A binder for this site on the ketosteroid isomerase-like protein from Pseudoteredinibacter has to cover a chemically mixed surface. Alanine, valine, threonine and proline offer small nonpolar patches among numerous acidic side chains and a few lysines, and burying the patches risks stripping water from the charges. The binder here is an antibody Fv. All structures and binding effects described are computed predictions rather than measurements.

The target sequence is: MTDVLIQTRLQLLKDFAQAWNDHDIDALMACMAEGCRFDSSAGADVFGKRAEGVEAVKASYEAIFTVFPDAKWNEDSHFVAGDRGVSEWRFTGTKADGSSVNLMGCDLFVFEGDKILVKDSYRKNPA

The starting Fv is: VH: EVQLQQSGAELVKAGASVKLSCPASGLTSTVYEDHWVKQRPEQGLEWIGRIYNINRKTKFDPKFQGKATITADTSSNTAYLQLSSLTSEDTAVYYCARFVPGLKFYWGQGTTLTVSS VL: DIQMTQSSSSFSVSLGDRVTITCKATEDLSELVAWYQQKPGSAPRLLISGASILQTGVPSRFSGSGSGKDYTLSITSLQTEDVATYYCQQIFNGSGTFGGGTKLEIK

Folding the sequences together gives this model.
């Protein structure tokens, strides 16, 4: 059922955003497909920094909580179009120098069934 | 600035359990992790585990699964490490360390645990 | 399961030396590495966090560098008070695994 799958995927993105805001690594990884990939918003490569597979993706998610133990993804909104999805949010947290981060950003998703196969993250770059 | 004032030295019989405390004072962040670290005499530092105050989730080094329990009481701003089924291998200094935003750790002075037969 | 290896368990050093202590991880740590100094009978003292961020009150002769799996702590003019054991720690995957330590000894 295409409509059922679309609604399932929309609920998946809402649950995923909630898991991020709860800092709940188990709930986050329950949303990820086997063979998943995460491209972080910062890194040396054109795609940022790439983590491939459940173990590497889990470690990369945990590293975000290490860098920003107070991280929040505020005012999140989501949409799904077929096998693709988007989450928009306002990211807040404390940098290592004690200053605040407050930036709009988004994730581009590829789904596999009722799971996230790819999470590709972007953040606004302050001038 | 966070200060961690760990509980005093413990002498406990093998086979028993012990609960070490790490009360914190000072005002920095409402979000933090409390970590526990073991150091046997003349040995290196061994990470035991931590508790995340925002969701109370714990993570442990595999070597301490089933041996160690980490809890916290947010009303008293205190973390606890419980060790079960004590043996001579558990004789060590136990440190608590609070991780806060900014990639900073604040360390307690350590609690010496001696396990007697 | 990330393992941290420090290349030497001890160095014999002289005052004024440049000392470099290395730490190798089994995984890319994305610079989430801390360095500690520990003297006998005392708790570890955080020197460096985030691979290169010097902590308040730590002398500028200490520095950290590295990326990926390879990280270094440098002391550029060893002082008497720098004789201690030094540990690296990974803080990447929500844990805090330590290296085995490197003890500095005079002469």
């Amino acid at each position: 059922m295409t409509d059922v799958l679309i609604q399932t995927r929309l609920q998946l993105l809402k649950d995923f955003a909630q898991a991020w805001n709860d800092h709940d690594i188990d709930a986050l990884m329950a949303c990820m497909a086997e063979g998943c990939r995460f491209d972080s918003s910062a890194g040396a490569d054109v795609f940022g920094k790439r983590a491939e597979g459940v173990e590497a993706v889990k470690a990369s998610y945990e590293a975000i909580f290490t860098v920003f133990p107070d991280a929040k993804w505020n005012e999140d909104s989501h949409f799904v179009a077929g096998d693709r999805g988007v989450s928009e949010w306002r990211f807040t947290g404390t940098k290592a120098d004690g200053s605040s981060v407050n930036l709009m950003g988004c994730d581009l998703f590829v789904f596999e069934g009722d799971k996230i196969l790819v999470k590709d993250s972007y953040r606004k770059n302050p001038a | 600035e966070v200060q961690l004032q760990q509980s005093g030295a413990e002498l406990v019989k093998a086979g028993a359990s012990v609960k070490l405390s790490c009360p914190a004072s000072g005002l920095t962040s409402t979000v933090y992790e409390d970590h526990w670290v073991k150091q046997r005499p003349e040995q290196g530092l061994e990470w035991i585990g931590r508790i995340y105050n925002i969701n109370r989730k714990t993570k442990f080094d595999p070597k301490f699964q089933g041996k160690a329990t980490i809890t916290a009481d947010t009303s008293s701003n205190t973390a606890y490490l419980q060790l079960s089924s004590l043996t001579s291998e558990d004789t060590a200094v136990y440190y608590c360390a609070r991780f806060v935003p900014g990639l900073k750790f604040y360390w307690g002075q350590g609690t010496t645990l001696t396990v007697s037969s | 399961d990330i393992q941290m290896t420090q290349s030497s368990s001890s160095f014999s050093v002289s005052l004024g030396d440049r000392v470099t202590i290395t730490c190798k991880a089994t995984e890319d740590l994305s610079e989430l590495v801390a360095w500690y100094q520990q003297k006998p009978g005392s708790a570890p003292r955080l020197l460096i966090s985030g691979a290169s961020i010097l902590q308040t009150g730590v002398p500028s002769r200490f520095s950290g560098s590295g990326s990926g799996k390879d990280y270094t702590l440098s002391i550029t003019s060893l002082q008497t008070e720098d004789v201690a054991t030094y540990y690296c720690q990974q803080i990447f995957n929500g844990s805090g695994t330590f290296g085995g330590g490197t003890k500095l000894e005079i002469k």

Binder residues are marked HC (heavy chain) or LC (light chain) and numbered sequentially along each chain; unmarked residues belong to the target. In the starting model, the light chain lies against the helix bearing Ala59, Ala63 and Thr66, CDR-H3 covers Pro69 and Ala96, and CDR-H2 faces the stretch from Asp22 to Asp26. Each design is made from, and compared with, the best so far, called the reference.

For HC proline 101 to glycine, the model gives greatly impaired binding. The proline packs against Pro69, Asp70 and Thr94, whereas the glycine design has no reliable docked arrangement. Glycine removes the ring and frees the backbone, so CDR-H3 probably loses both contact surface and shape.

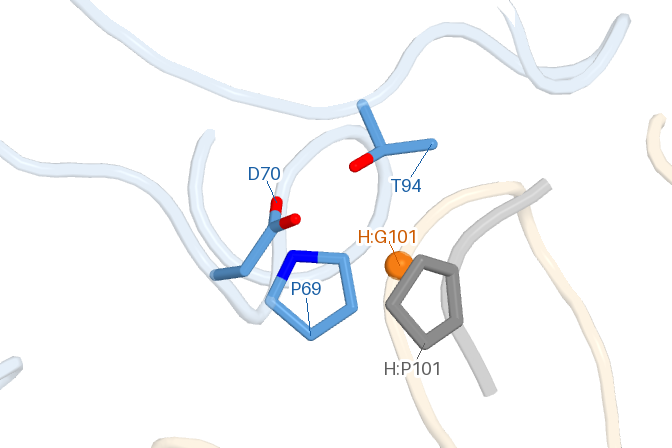
HC proline 101 to glycine near Pro69, Asp70 and Thr94, with the old side chain gray, the new one orange and target residues blue. Throughout, dashed lines are the polar contacts of just the one model drawn; a bond that most other predictions lack is treated as absent in the text.

Under HC isoleucine 54 to alanine, HC glycine 102 to asparagine and LC aspartate 28 to valine, predicted binding is far worse. In the reference these positions respectively rest on His23, graze Lys95 and Ala96, and form a salt bridge with Lys49. The variant cannot be placed with confidence, and the effects of lost packing, added bulk and lost charge cannot be separated.

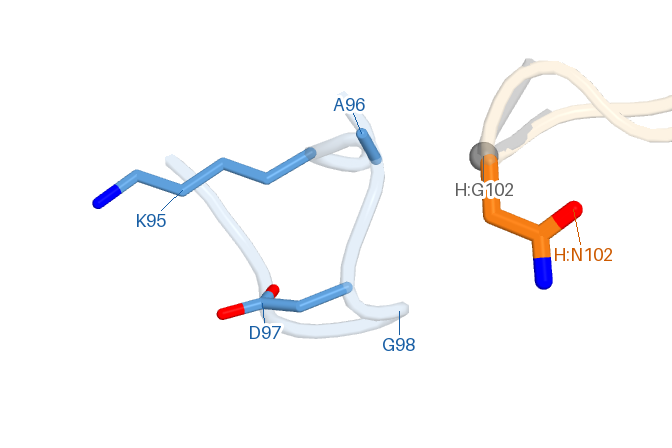
HC glycine 102 to asparagine, with Lys95, Ala96, Asp97 and Gly98.

The model says that LC isoleucine 91 to valine weakens the interface. The isoleucine packs on Thr66 and hydrogen-bonds to it through its backbone. Valine is one carbon shorter and may fill this space less well, although its design yields no dependable pose to inspect.

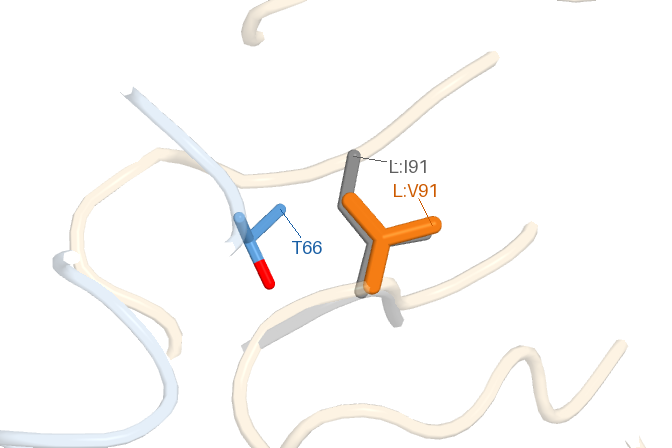
LC isoleucine 91 to valine beside Thr66.

For HC glycine 102 to alanine, the prediction is improved binding. Where glycine only brushes Lys95 and Ala96, alanine packs against Ala96. Its methyl group plausibly fills a small gap and may also steady the loop. This design becomes the reference.

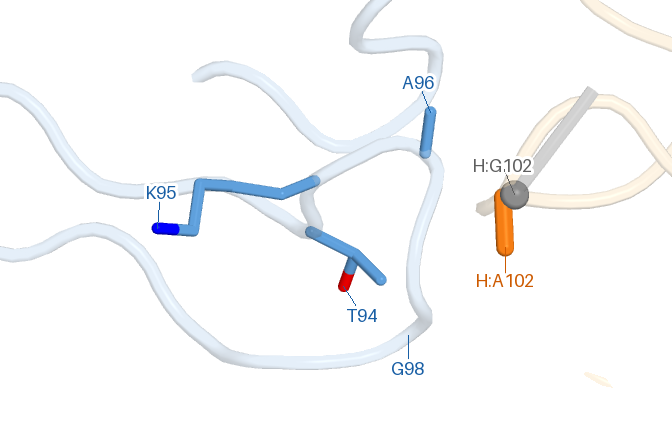
HC glycine 102 to alanine, with Thr94, Lys95, Ala96 and Gly98.

With HC leucine 103 to isoleucine, LC aspartate 28 to glycine and LC phenylalanine 92 to lysine, binding is expected to be much worse. The original residues respectively cover Thr66 and Ala96, pair with Lys49, and lie on Ala59 and Ala63. No credible complex emerges. A charge facing the alanines could be costly, but so could the altered branching or the missing carboxylate.

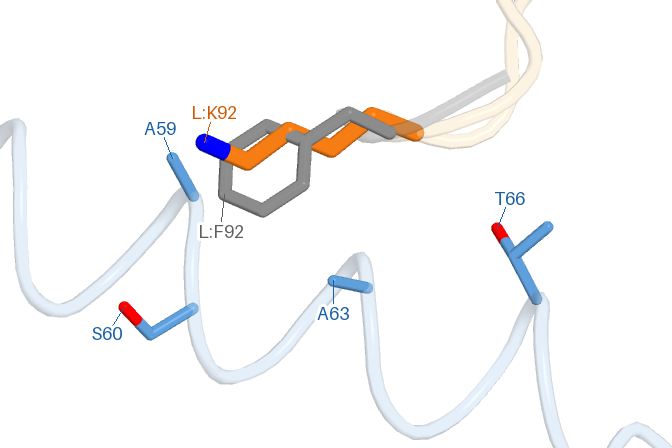
LC phenylalanine 92 to lysine, with Ala59, Ser60, Ala63 and Thr66.

According to the model, LC isoleucine 91 to valine, now made alongside HC Ala102, weakens the interface. Valine this time keeps both the backbone hydrogen bond and the packing on Thr66. The contacts therefore do not explain the loss, though a looser fit would agree with both results.

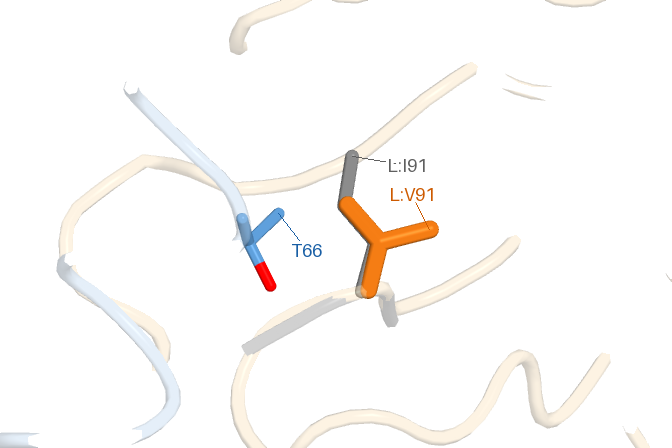
LC isoleucine 91 to valine, shown against Thr66.

For HC tyrosine 52 to glutamine, HC asparagine 55 to threonine and LC aspartate 28 to glutamate, computed binding is essentially unaltered. Glutamine gives up the tyrosine's packing on His23 and its hydrogen bonds to His23 and the Pro69 backbone. Threonine replaces hydrogen bonds to the Asp22 and His23 backbone with packing on His23, glutamate preserves the Lys49 salt bridge, and HC Lys57 gains packing on Asp24. This edge seems tolerant, although gains and losses may cancel. The reference stays.

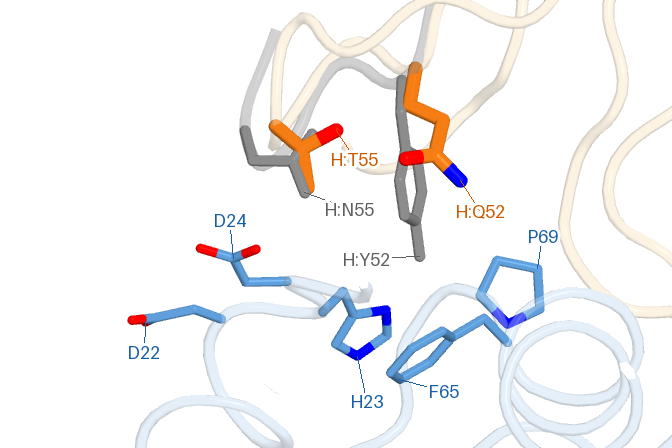
HC asparagine 55 to threonine and HC tyrosine 52 to glutamine, with Asp22, His23, Asp24, Phe65 and Pro69.

Under LC phenylalanine 92 to aspartate, modelled binding is far worse, and the docking becomes uncertain. The phenylalanine lays its ring over Ala59 and Ala63 and forms a backbone-to-backbone hydrogen bond with Ala63. Alanine methyl groups offer a carboxylate nothing in exchange for its water, so this patch appears to need a nonpolar partner.

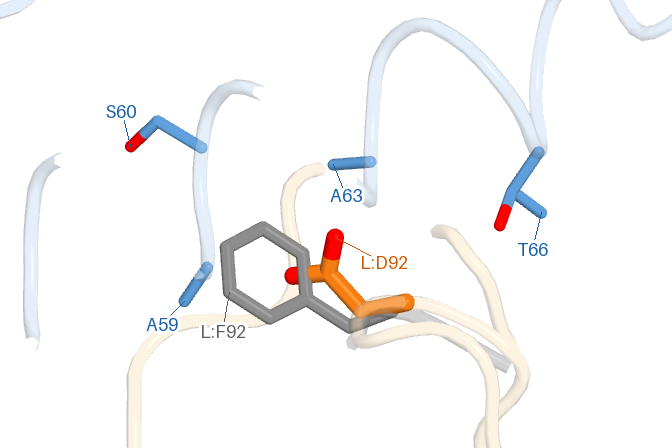
LC phenylalanine 92 to aspartate, laid onto the earlier design's pose, with Ala59, Ser60, Ala63 and Thr66.

The model indicates that HC leucine 103 to phenylalanine greatly weakens the interface. Leucine touches both Thr66 and Ala96, while the aromatic variant finds no convincing placement. Since both residues are hydrophobic, shape is the likely difficulty: a larger, rigid ring may not fit here.

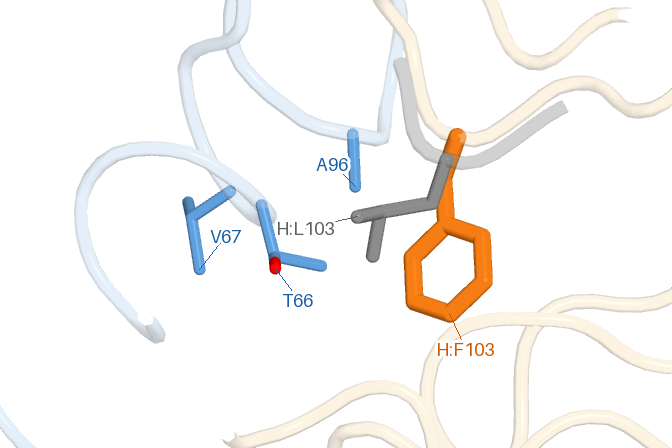
HC leucine 103 to phenylalanine, with Thr66, Val67 and Ala96.

For HC alanine 102 to leucine, the model returns severely impaired binding. The alanine's contact with Ala96 gives way to a complex that cannot be reliably modelled. The gap that accepts a methyl group is probably too shallow for leucine.

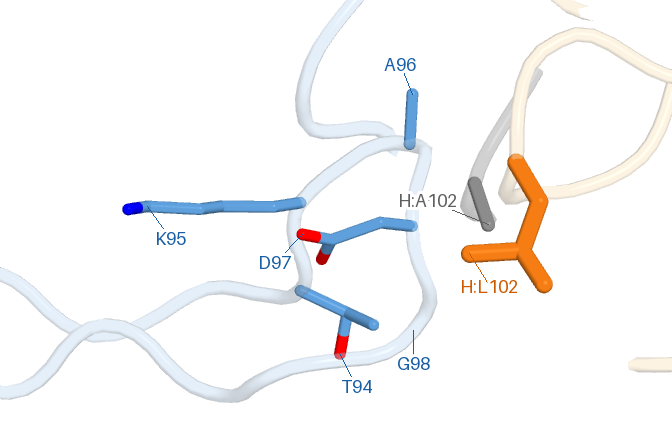
HC alanine 102 to leucine, with Thr94, Lys95, Ala96, Asp97 and Gly98.

With HC tyrosine 52 to proline, predicted binding is much worse, and no trustworthy pose remains. The tyrosine's contacts with His23 and Pro69 are an unlikely full explanation, because the glutamine design loses them without an overall penalty. Proline also restricts the backbone and lacks an amide hydrogen, which may distort CDR-H2.

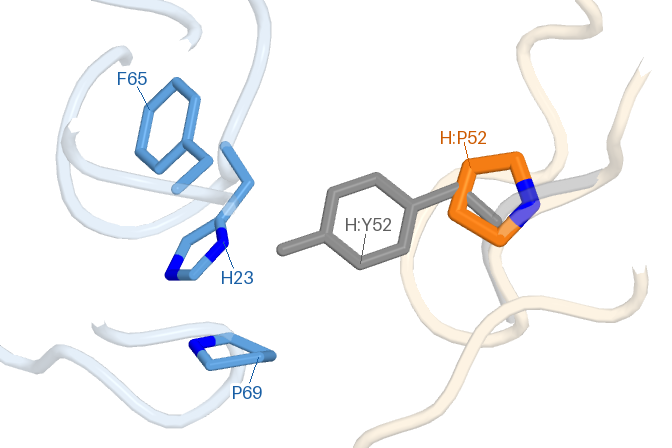
HC tyrosine 52 to proline, laid onto the earlier design's pose, with His23, Phe65 and Pro69.

In the model, LC leucine 32 to arginine greatly weakens the interface. Leucine nestles against Ala63, Thr66 and Val67, whereas the arginine design cannot be docked with any certainty. A long, charged side chain is probably a poor match for this uncharged face of the helix.

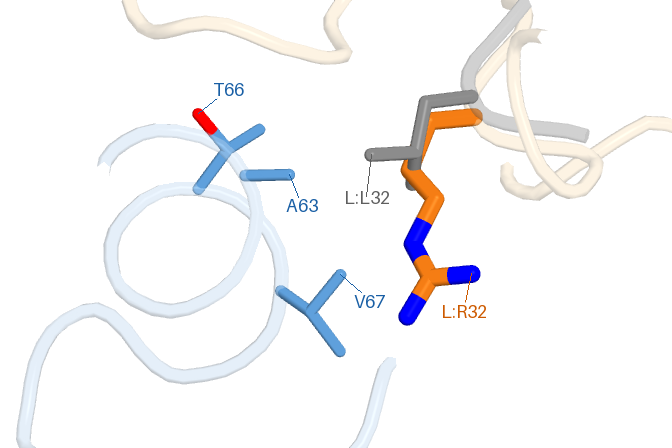
LC leucine 32 to arginine, with Ala63, Thr66 and Val67.

For HC glutamate 33 to tyrosine, the prediction is greatly improved binding. The glutamate has no persistent target contact, whereas tyrosine packs on Pro69. HC Arg50 takes over from HC Lys59 as the salt-bridge partner of Glu62, and HC Lys57 loses its bridge to Asp24. Aromatic rings sit well on proline, and removing a negative charge near an acidic surface may matter too, perhaps by freeing HC Arg50. This design becomes the reference.

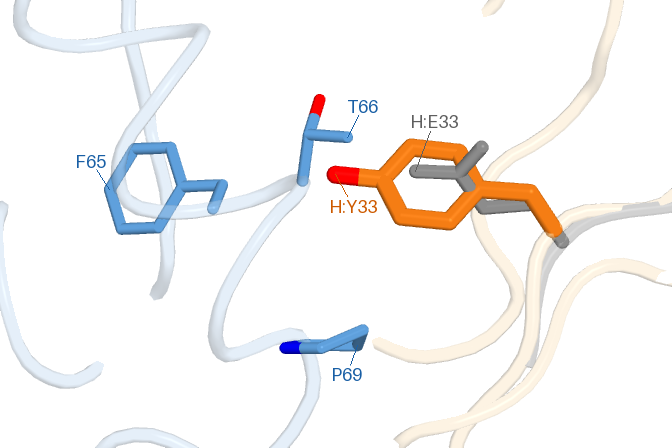
HC glutamate 33 to tyrosine, with Phe65, Thr66 and Pro69.

Under HC tyrosine 33 to alanine, HC proline 101 to valine and LC asparagine 93 to lysine, expected binding is far worse. Alanine no longer reaches Pro69, while valine retains the proline's contacts and lysine, like asparagine, rests on Ala59. The salt bridges revert to their earlier pattern, and HC Tyr52 loses hold of His23. The missing tyrosine ring is a plausible cause, but the other edits may contribute.

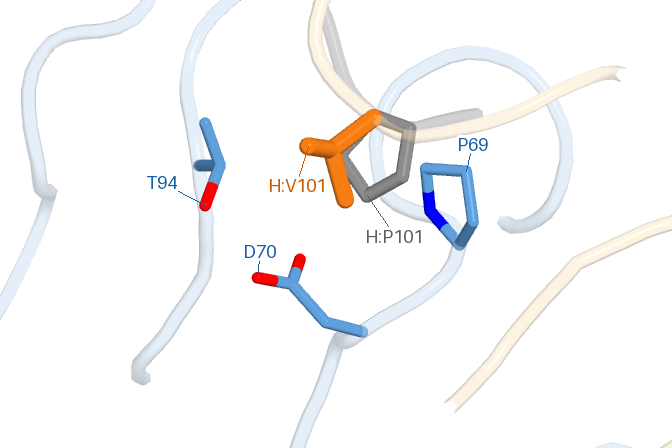
HC proline 101 to valine, with Pro69, Asp70 and Thr94.

The model says that HC threonine 30 to aspartate, HC tyrosine 52 to aspartate and LC leucine 29 to valine together strengthen the interface. Neither HC position 30 nor LC position 29 makes a lasting target contact before or after. HC Asp52 only grazes His23, giving up the tyrosine's packing and hydrogen bonds, while HC Lys57 regains its bridge to Asp24. These contacts do not readily explain the gain, and no single edit can be credited. This design becomes the reference.

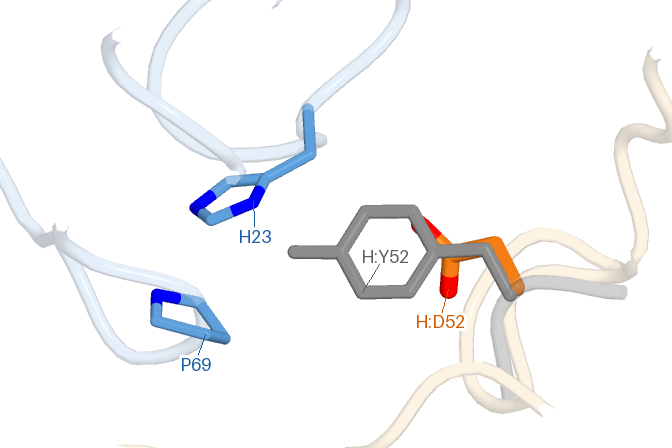
HC tyrosine 52 to aspartate, with His23 and Pro69.

For HC alanine 102 to serine, the model gives impaired binding. Serine keeps the packing on Ala96 and adds a hydrogen bond to the Lys95 backbone. That bond may not repay the cost of removing water from the hydroxyl, so an extra contact need not be an advantage.

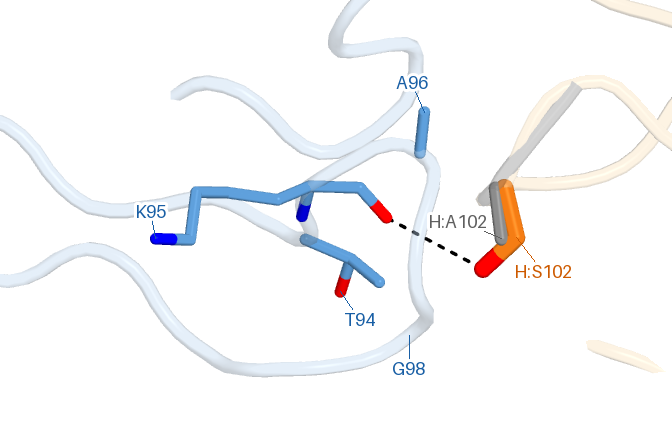
HC alanine 102 to serine, with Thr94, Lys95, Ala96 and Gly98.

The best design carries HC Asp30, HC Tyr33, HC Asp52, HC Ala102 and LC Val29. It is predicted to bind far better than the starting Fv, with a confidently modelled interface.

Its sequence is: VH: EVQLQQSGAELVKAGASVKLSCPASGLTSDVYYDHWVKQRPEQGLEWIGRIDNINRKTKFDPKFQGKATITADTSSNTAYLQLSSLTSEDTAVYYCARFVPALKFYWGQGTTLTVSS VL: DIQMTQSSSSFSVSLGDRVTITCKATEDVSELVAWYQQKPGSAPRLLISGASILQTGVPSRFSGSGSGKDYTLSITSLQTEDVATYYCQQIFNGSGTFGGGTKLEIK

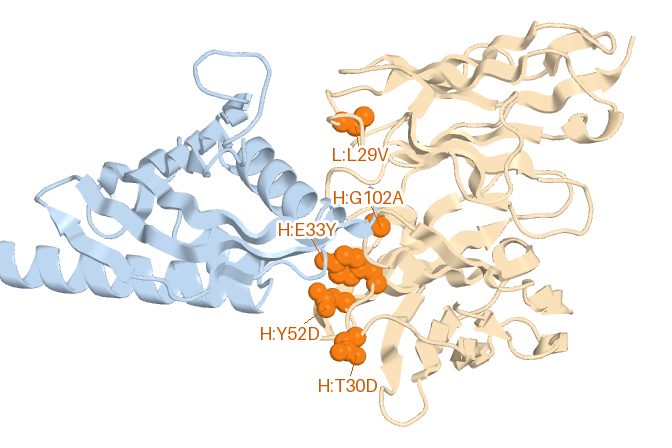
The final complex, with the target pale blue, the binder pale orange and the side chains that differ from the start as orange spheres.

The predictions favor a closely fitted nonpolar core around Thr66 and Pro69. LC Leu32, LC Ile91 and LC Phe92 cover the helix, while HC Phe99, HC Pro101 and HC Leu103 span Thr66, Pro69, Thr94 and Ala96. HC position 102 does best with alanine, just enough to meet Ala96. Tyrosine is strongly preferred to glutamate at HC position 33, although its Pro69 contact is not evident in the final model.

Around this core, the preferred design pairs HC Arg50 with Glu62, HC Lys57 with Asp24 and Asp26, and LC Asp28 with Lys49, although these pairs are not tested individually. HC position 52 accepts polar replacements in combination with other edits, but not proline. The models argue against charge at LC positions 32 and 92, extra bulk at HC positions 102 and 103, a shorter side chain at LC position 91, and glycine at HC position 101.